Antibody mutations against a Streptomyces BON domain

An aspartate on a helix of the target, a BON domain-containing protein from Streptomyces, meets several side chains of the antibody Fv studied here. Every structure described, and every gain, loss or tie, is computed rather than measured.

Target sequence: MNADESEYRIARFRDRLAREDVAELGVRVEARGETVLLTGTLPTADRRDEILRLADTELAGIPIRADLLIACADPPERSEDLS

Starting Fv: VH: QVQLQESGPGLVKPSETLSLTCTVSGGSISASLYWWGWIRQPPGKGLEWIGSIHSTGITNYNPSLKSRVTISVDTSKNQFSLKMNSMTAADTAVYYCARLTPLVIGGTVYLGGPPFDYWGQGTLVTVSS VL: QSALTQPPSVSGAPGQRVAISCTGSSANIGAGMPVHWYQQLPRTAPKLLIYGNDKRPSGVPDRFSGSQSGTSASLVITGLQPEDEADYFCQSFDVSTRSIVFGTGTKVTVL

Predicted starting complex, target first:
């Protein structure tokens, strides 16, 4: 995809996060070269995974790096099952 | 344990459409953040990614094949499928389905560039008149 | 489509060290996209060997290691064993084509 299409999709994703059915204003979405960087702090691992799922589908084909912190110190329940 | 199995015809006539199905067992095709891919390998040659699909129906295709490839998903059957139009002898290959797993390094999730962690056994598709 | 370049073959005696290069470009490995490696034994499906440049899945012996620098990556096999005779493929993501790309493949022969 070209740079104009990527910028449009990023703008649409920011709008998607702001809609009432998602209402996630604490996640910052930045274009970093050809990669999209997501940053922020979320209240739970479930909420983080929900946001990641949205990013994964809305920005398909665009490389994404997500540095999303959990306000609670407990580790995510399903992180070990990535192999 | 997740397992993937390809099914479909092993022989396709030139100009016809290849139709393959991958059945996923031991796990859900709707599991979050996983993508499901098709890869092919001509005999004695390397691997070529055809395309990938998310359980929501969103696809990403190899640009060189995009014009003749359709990947679809049926979550109720725990399956995803490949259709490839206008087959030629150059399309003779072993076709694999595989799962793309999200990459996590030090708490950071990388959604671009995931690896394929589970592969089907592969099915040889020969294009011959 | 861009392919990652690998040597067609490498060889070594049992117990020796072999290294397989995977050369990409600024549009893939050089853009910070991770490199994964697959082992393909004869007449079998590929198996994930290394992911995220240098991570080993459960069950992969520690004699397999990966690294990345600049626009290239490397897979090293130490203590080479007869069962390591296989084809090895690298994989990355090309940001310019938004595509998964594989390396050209390397046959490892154990002498």
């Amino acid at each position: 995809m070209n740079a104009d299409e990527s910028e449009y999709r990023i703008a649409r994703f920011r709008d998607r996060l702001a809609r009432e059915d998602v209402a996630e204003l604490g996640v910052r979405v930045e274009a970093r070269g050809e990669t999209v960087l997501l940053t922020g702090t979320l209240p739970t691992a479930d909420r983080r995974d929900e946001i990641l799922r949205l990013a994964d589908t809305e920005l398909a084909g665009i490389p994404i790096r997500a540095d999303l912190l959990i306000a609670c110190a407990d580790p995510p329940e399903r992180s070990e099952d990535l192999s | 344990q997740v397992q993937l199995q390809e099914s479909g015809p092993g022989l396709v006539k030139p100009s016809e459409t290849l139709s393959l199905t991958c059945t996923v067992s031991g796990g859900s095709i709707s599991a979050s953040l996983y993508w499901w891919g098709w890869i092919r390998q001509p005999p004695g040659k390397g691997l070529e990614w055809i395309g990938s699909i998310h359980s929501t129906g969103i696809t990403n295709y190899n640009p060189s094949l995009k014009s003749r490839v359709t990947i679809s998903v049926d979550t109720s059957k725990n399956q995803f499928s490949l259709k490839m139009n206008s087959m030629t002898a150059a399309d003779t290959a072993v076709y694999y389905c595989a799962r793309l797993t999200p990459l996590v390094i030090g708490g950071t999730v990388y959604l671009g560039g995931p690896p394929f962690d589970y592969w089907g056994q592969g099915t040889l598709v020969t294009v011959s008149s | 489509q861009s392919a990652l370049t690998q040597p067609p073959s490498v060889s070594g005696a049992p117990g020796q060290r072999v290294a397989i290069s995977c050369t990409g470009s600024s549009a893939n490995i050089g853009a910070g996209m991770p490199v994964h490696w697959y082992q393909q034994l004869p007449r079998t499906a590929p198996k994930l060997l290394i992911y995220g440049n240098d991570k080993r899945p459960s069950g992969v012996p520690d004699r397999f290691s990966g690294s990345q620098s600049g626009t290239s990556a490397s897979l090293v096999i130490t203590g080479l064993q007869p069962e390591d005779e296989a084809d090895y493929f690298c994989q990355s993501f090309d940001v310019s084509t938004r595509s998964i790309v594989f390396g050209t493949g390397t046959k490892v022969t154990v002498l």

Heavy-chain residues carry the prefix H:, light-chain residues L:, and target residues none. Numbering is sequential along each chain.

At the start, H:Leu33, H:Trp35 and H:Leu111 surround the aspartate, Asp56. CDR-H3 runs alongside the target strand from Ile64 to Asp67, and the light chain covers Pro63 in the preceding loop. Each variant is made from, and compared with, the best design so far, called the parent sequence.

1. Q: What is the predicted effect of H:V109I on binding? A: Neutral. H:Val109, in CDR-H3, rests against Leu52 and hydrogen-bonds to Ala66, backbone to backbone. Isoleucine keeps both interactions and reaches Arg48, while H:Leu111 picks up Leu52. Both side chains are branched in a way that suits a strand, and the extra carbon seems to add little. The parent sequence stands.

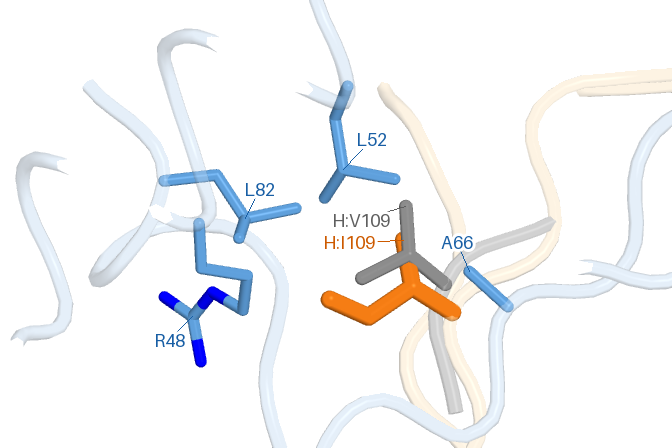
H:V109I near Arg48, Leu52 and Ala66, with the old side chain gray, the new one orange and target residues blue. Here and below, any dashes link polar atoms that lie close in one sampled model; the text counts only contacts that most of the models share.

2. Q: Is the Fv predicted to be a worse binder after L:P57L? A: No, it should bind about the same. Neither proline nor leucine at this CDR-L2 position makes lasting contact with the target, which probably explains the indifference. Proline stays.

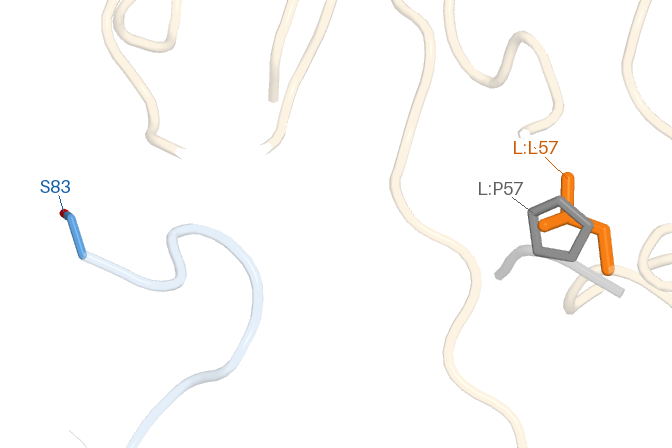
L:P57L, shown with Ser83.

3. Q: Are H:P102W, H:G107K and L:F93S together a predicted gain, loss or wash? A: A loss, and the variant cannot be placed reliably on the target. In the parent's CDR-H3, H:Pro102 has no stable contact and H:Gly107 only grazes Ala66, while L:Phe93 in CDR-L3 lies against Pro63. Serine would give up that ring-to-ring packing, and replacing proline and glycine could reshape the heavy-chain loop. The causes cannot be separated, and none of the mutations is kept.

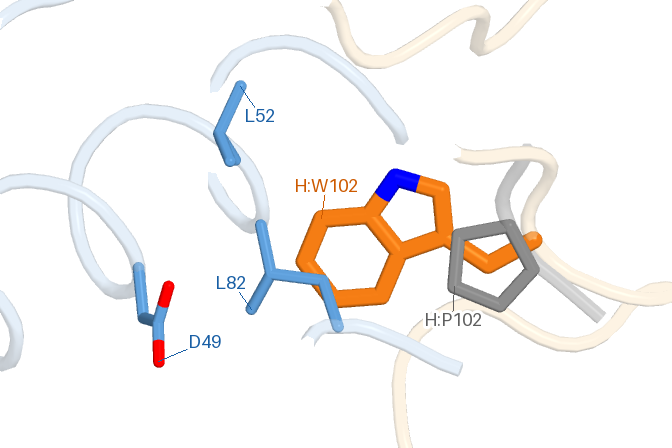
H:P102W, shown with Asp49, Leu52 and Leu82.

4. Q: How does H:Y110W affect predicted affinity? A: It has no discernible effect. H:Tyr110 in CDR-H3 lies against Arg65, and tryptophan does likewise, although H:Thr108 stops packing against Asp67. Either aromatic ring offers a flat face to an arginine, so the larger one may have little to add. Tyrosine is retained.

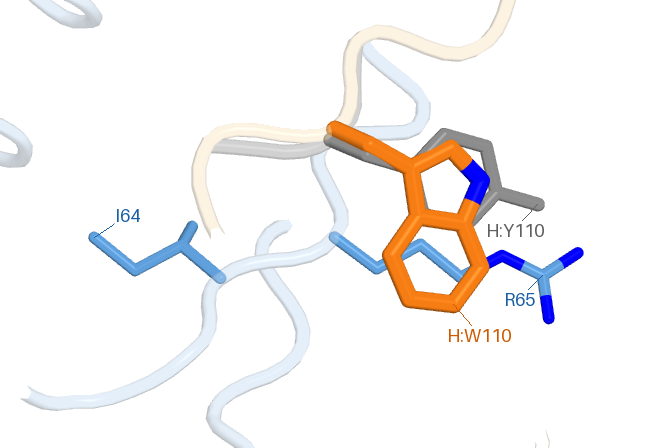
H:Y110W, shown with Ile64 and Arg65.

5. Q: Could you tell me whether H:L111A improves predicted affinity? A: No, it drops sharply, and no dependable binding mode emerges. H:Leu111 in CDR-H3 bridges helix and strand, touching Asp56 and Ile64 while its backbone hydrogen-bonds to that of Ile64. Alanine could still form the backbone bond, so the likely cause is the loss of nonpolar bulk that seats the loop. Leucine stays.

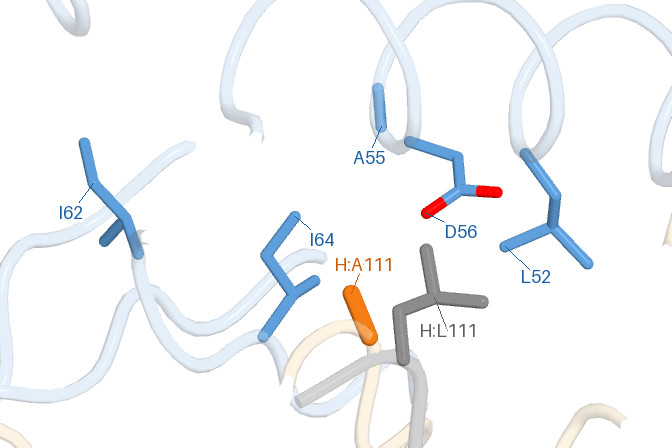
H:L111A laid onto the parent's pose, with Leu52, Ala55, Asp56, Ile62 and Ile64.

6. Q: If we introduce H:T56L, should we expect the binder to improve? A: Yes, improvement is expected. This CDR-H2 position only brushes Thr57, whether it holds threonine or leucine, so the contacts do not explain the gain. A more nonpolar side chain may simply suit this edge of the site. The variant becomes the parent sequence.

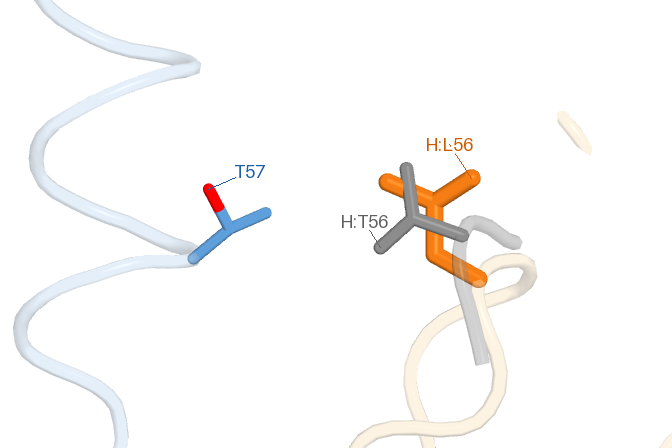
H:T56L, shown with Thr57.

7. Q: What is the predicted effect of combining H:L56N, H:I58L and H:T108P? A: Negative, and strongly so, with no trustworthy model of the complex. In the parent's CDR-H2, H:Leu56 skims Thr57 and H:Ile58 presses against it. H:Thr108 in CDR-H3 touches Arg65 and hydrogen-bonds to Asp67. Proline lacks both a hydroxyl and a backbone NH and could distort the strand pairing next door, but the CDR-H2 changes may matter too. All three are discarded.

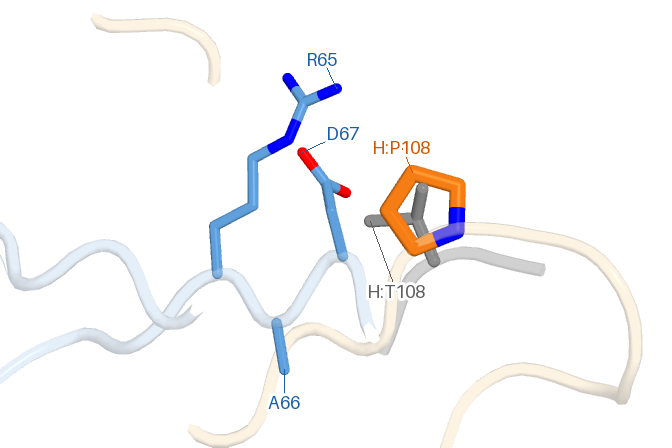
H:T108P, shown with Arg65, Ala66 and Asp67.

8. Q: Is the Fv predicted to be a worse binder after H:G107Q? A: No, it should bind far better. Glycine at this CDR-H3 position grazes Ala66, and glutamine adds only a light touch on Leu69, too little to explain so large a gain. Replacing a flexible glycine may steady the loop beside the strand. The earlier lysine here came with other mutations, so it cannot test that idea. H:Gln107 joins the parent sequence.

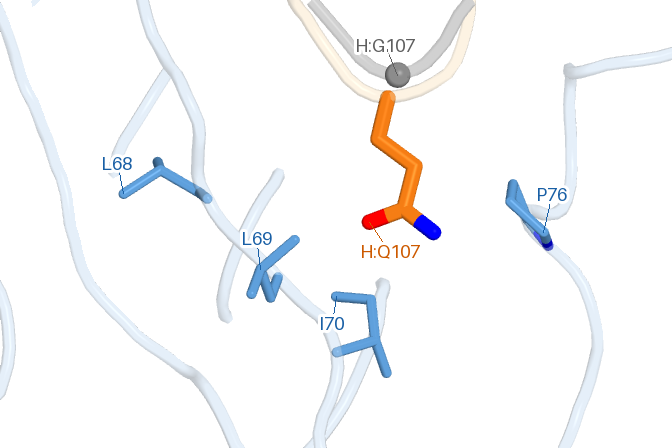
H:G107Q, shown with Leu68, Leu69, Ile70 and Pro76.

9. Q: Is H:W35R a predicted gain, loss or wash? A: A large loss. H:Trp35 in CDR-H1 hydrogen-bonds to Asp56 and packs against both it and Ala60. Arginine forms a salt bridge with Asp56 but gives up that packing. Elsewhere, H:His54 leaves Thr57 and L:Arg98 gains a hydrogen bond to the Gly61 backbone. A charge pair apparently cannot replace a rigid ring that both donates a hydrogen bond and covers surface. Tryptophan stays.

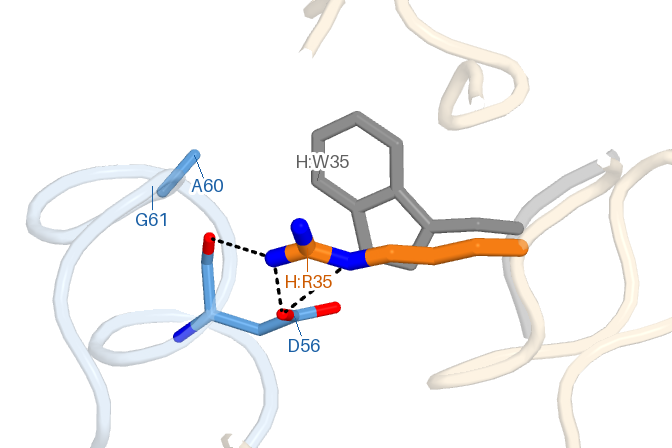
H:W35R, shown with Asp56, Ala60 and Gly61.

10. Q: How does H:V109I affect predicted affinity in the present parent sequence? A: Affinity decreases. As in variant 1, isoleucine keeps Leu52 and the backbone bond to Ala66 and adds Arg48, while H:Leu111 gains Leu52. These contacts do not explain why a tie has become a loss. The parent now carries H:Leu56 and H:Gln107, so a mutation's effect may depend on its background. Valine is retained.

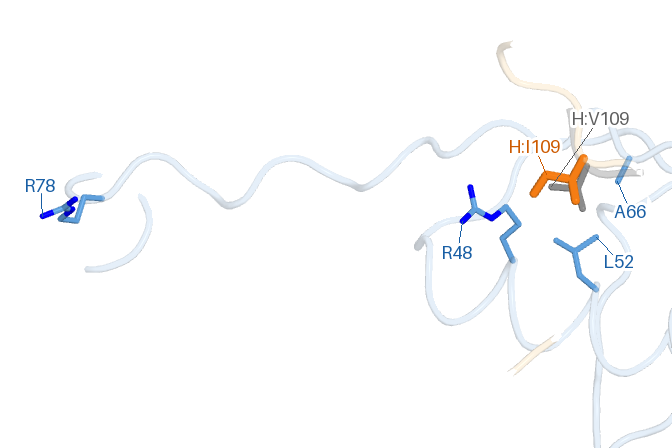
H:V109I, shown with Arg48, Leu52, Ala66 and Arg78.

11. Q: Could you tell me whether H:I58F improves predicted affinity? A: No, it falls steeply. Phenylalanine rests against Thr57 as isoleucine does, and H:Leu111 gains Leu52, so the contacts reveal no clear cause. A broad, rigid ring may fit less well between CDR-H2 and the helix. The parent sequence is unchanged.

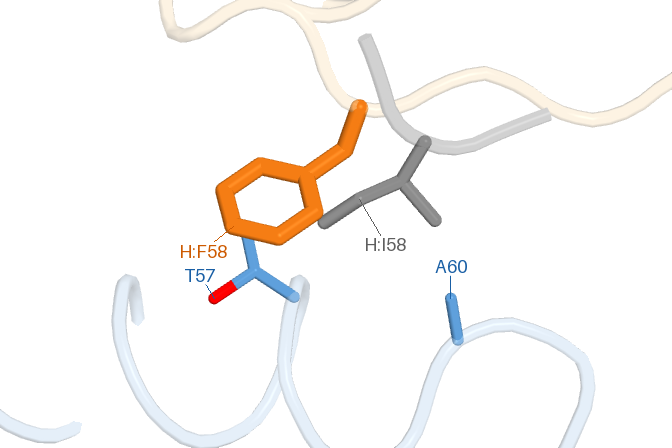
H:I58F, shown with Thr57 and Ala60.

12. Q: If we introduce H:L33M, should we expect the binder to improve? A: No, expect a large decline. H:Leu33 in CDR-H1 sits on the helix across Leu52, Arg53 and Asp56. Methionine keeps Leu52 and Arg53 but loses Asp56. Although similarly nonpolar, it is unbranched and more flexible, and probably fits this surface less snugly. Leucine stays.

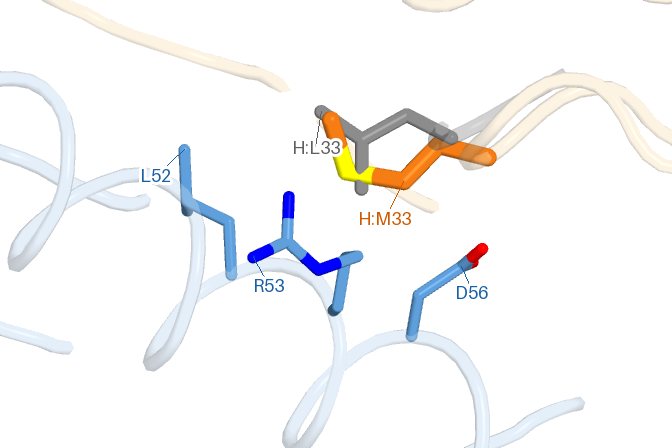
H:L33M, shown with Leu52, Arg53 and Asp56.

13. Q: What is the predicted effect of combining H:N60L, H:T108I and H:P114R? A: Positive. H:Asn60 in CDR-H2 and H:Pro114 in CDR-H3 have no lasting target contacts, whereas H:Leu60 reaches Gly61 and H:Arg114 forms a salt bridge with Asp56. H:Ile108 keeps Arg65 and trades threonine's hydrogen bond to Asp67 for packing. H:Gln107 now touches and hydrogen-bonds to Asp67, and H:Leu111 gains Leu52. Unlike in variant 9, Asp56 acquires a charged partner while keeping H:Trp35, which may help, though no single mutation can be credited. All three enter the parent sequence.

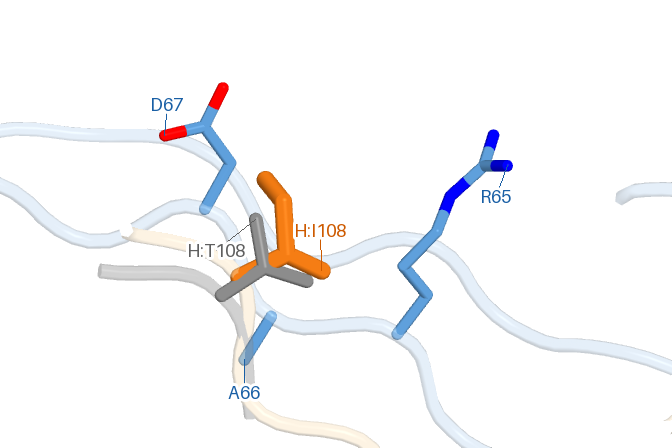
H:T108I, shown with Arg65, Ala66 and Asp67.

14. Q: Is the Fv predicted to be a worse binder after L:M33W? A: No, it should bind better. Both residues at this CDR-L1 position touch Pro63, but tryptophan offers the proline ring a broad aromatic face, a plausible source of the gain. The backbone of L:Ala31 also gains a hydrogen bond to Arg65, and H:Leu111 shifts from Leu52 to Ala55. L:Arg98 picks up Met1 while losing Gly61 and a salt bridge with Glu5. The variant becomes the parent sequence.

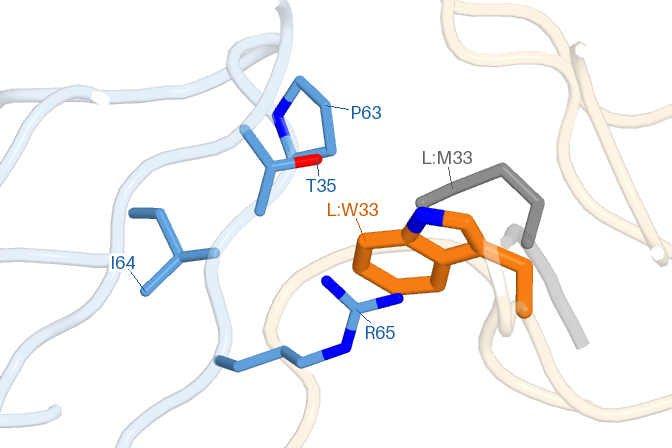
L:M33W, shown with Thr35, Pro63, Ile64 and Arg65.

15. Q: Are H:L33Y, H:L111T and H:R114V together a predicted gain, loss or wash? A: A large loss, with no credible placement on the target. All three parent residues meet Asp56: H:Leu33 from its seat on Leu52 and Arg53, H:Leu111 while also touching Ala55 and Ile64, and H:Arg114 through its salt bridge. Tyrosine is bulkier, threonine smaller and more polar, and valine uncharged. Variants 5 and 12 suggest that both leucines are sensitive, but the blame cannot be divided. None is kept.

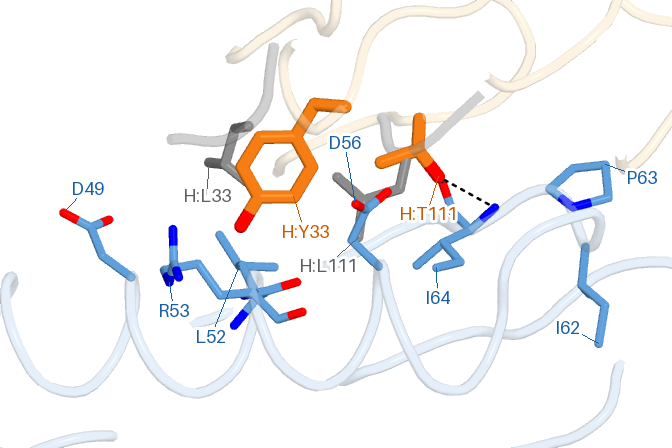
H:L33Y and H:L111T, shown with Leu52, Arg53, Asp56, Ile62 and Ile64.

The best design overall is variant 14, carrying H:T56L, H:N60L, H:G107Q, H:T108I, H:P114R and L:M33W. It is predicted to bind far better than the starting Fv, with a confidently modelled interface.

Final Fv: VH: QVQLQESGPGLVKPSETLSLTCTVSGGSISASLYWWGWIRQPPGKGLEWIGSIHSLGITLYNPSLKSRVTISVDTSKNQFSLKMNSMTAADTAVYYCARLTPLVIGQIVYLGGRPFDYWGQGTLVTVSS VL: QSALTQPPSVSGAPGQRVAISCTGSSANIGAGWPVHWYQQLPRTAPKLLIYGNDKRPSGVPDRFSGSQSGTSASLVITGLQPEDEADYFCQSFDVSTRSIVFGTGTKVTVL

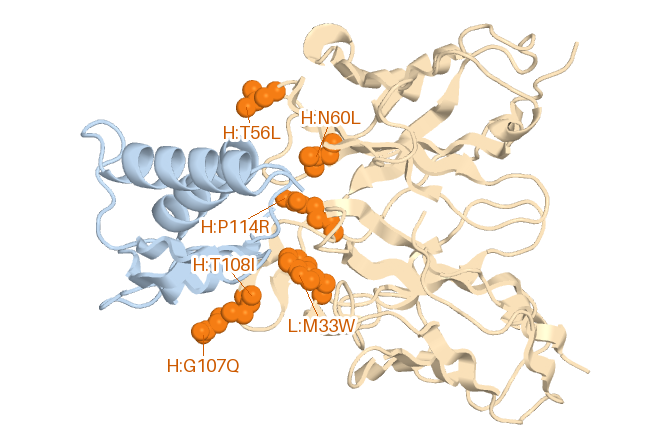
The final complex, with the target pale blue, the binder pale orange and side chains that differ from the start as orange spheres.

On the helix, the predictions favor enclosing Asp56 with leucines at H:33 and H:111 and a hydrogen-bonding tryptophan at H:35. Beside Thr57, they favor leucine at H:56 and isoleucine at H:58. Arginine at H:114, leucine at H:60 and isoleucine at H:108 are supported only as a group.

Along the strand, the favored design pairs the backbones of H:Val109 and H:Leu111 with Ala66 and Ile64, offers Arg65 an aromatic ring at H:110, and places glutamine at H:107 near Asp67. Pro63 is best served by nonpolar cover, with tryptophan at L:33 alongside L:Phe93 and L:Val95.

The predictions argue against shrinking H:Leu111, exchanging H:Leu33 for methionine, trading H:Trp35 for a salt bridge, or enlarging H:Ile58 or H:Val109. An added contact alone is no guarantee of better predicted binding.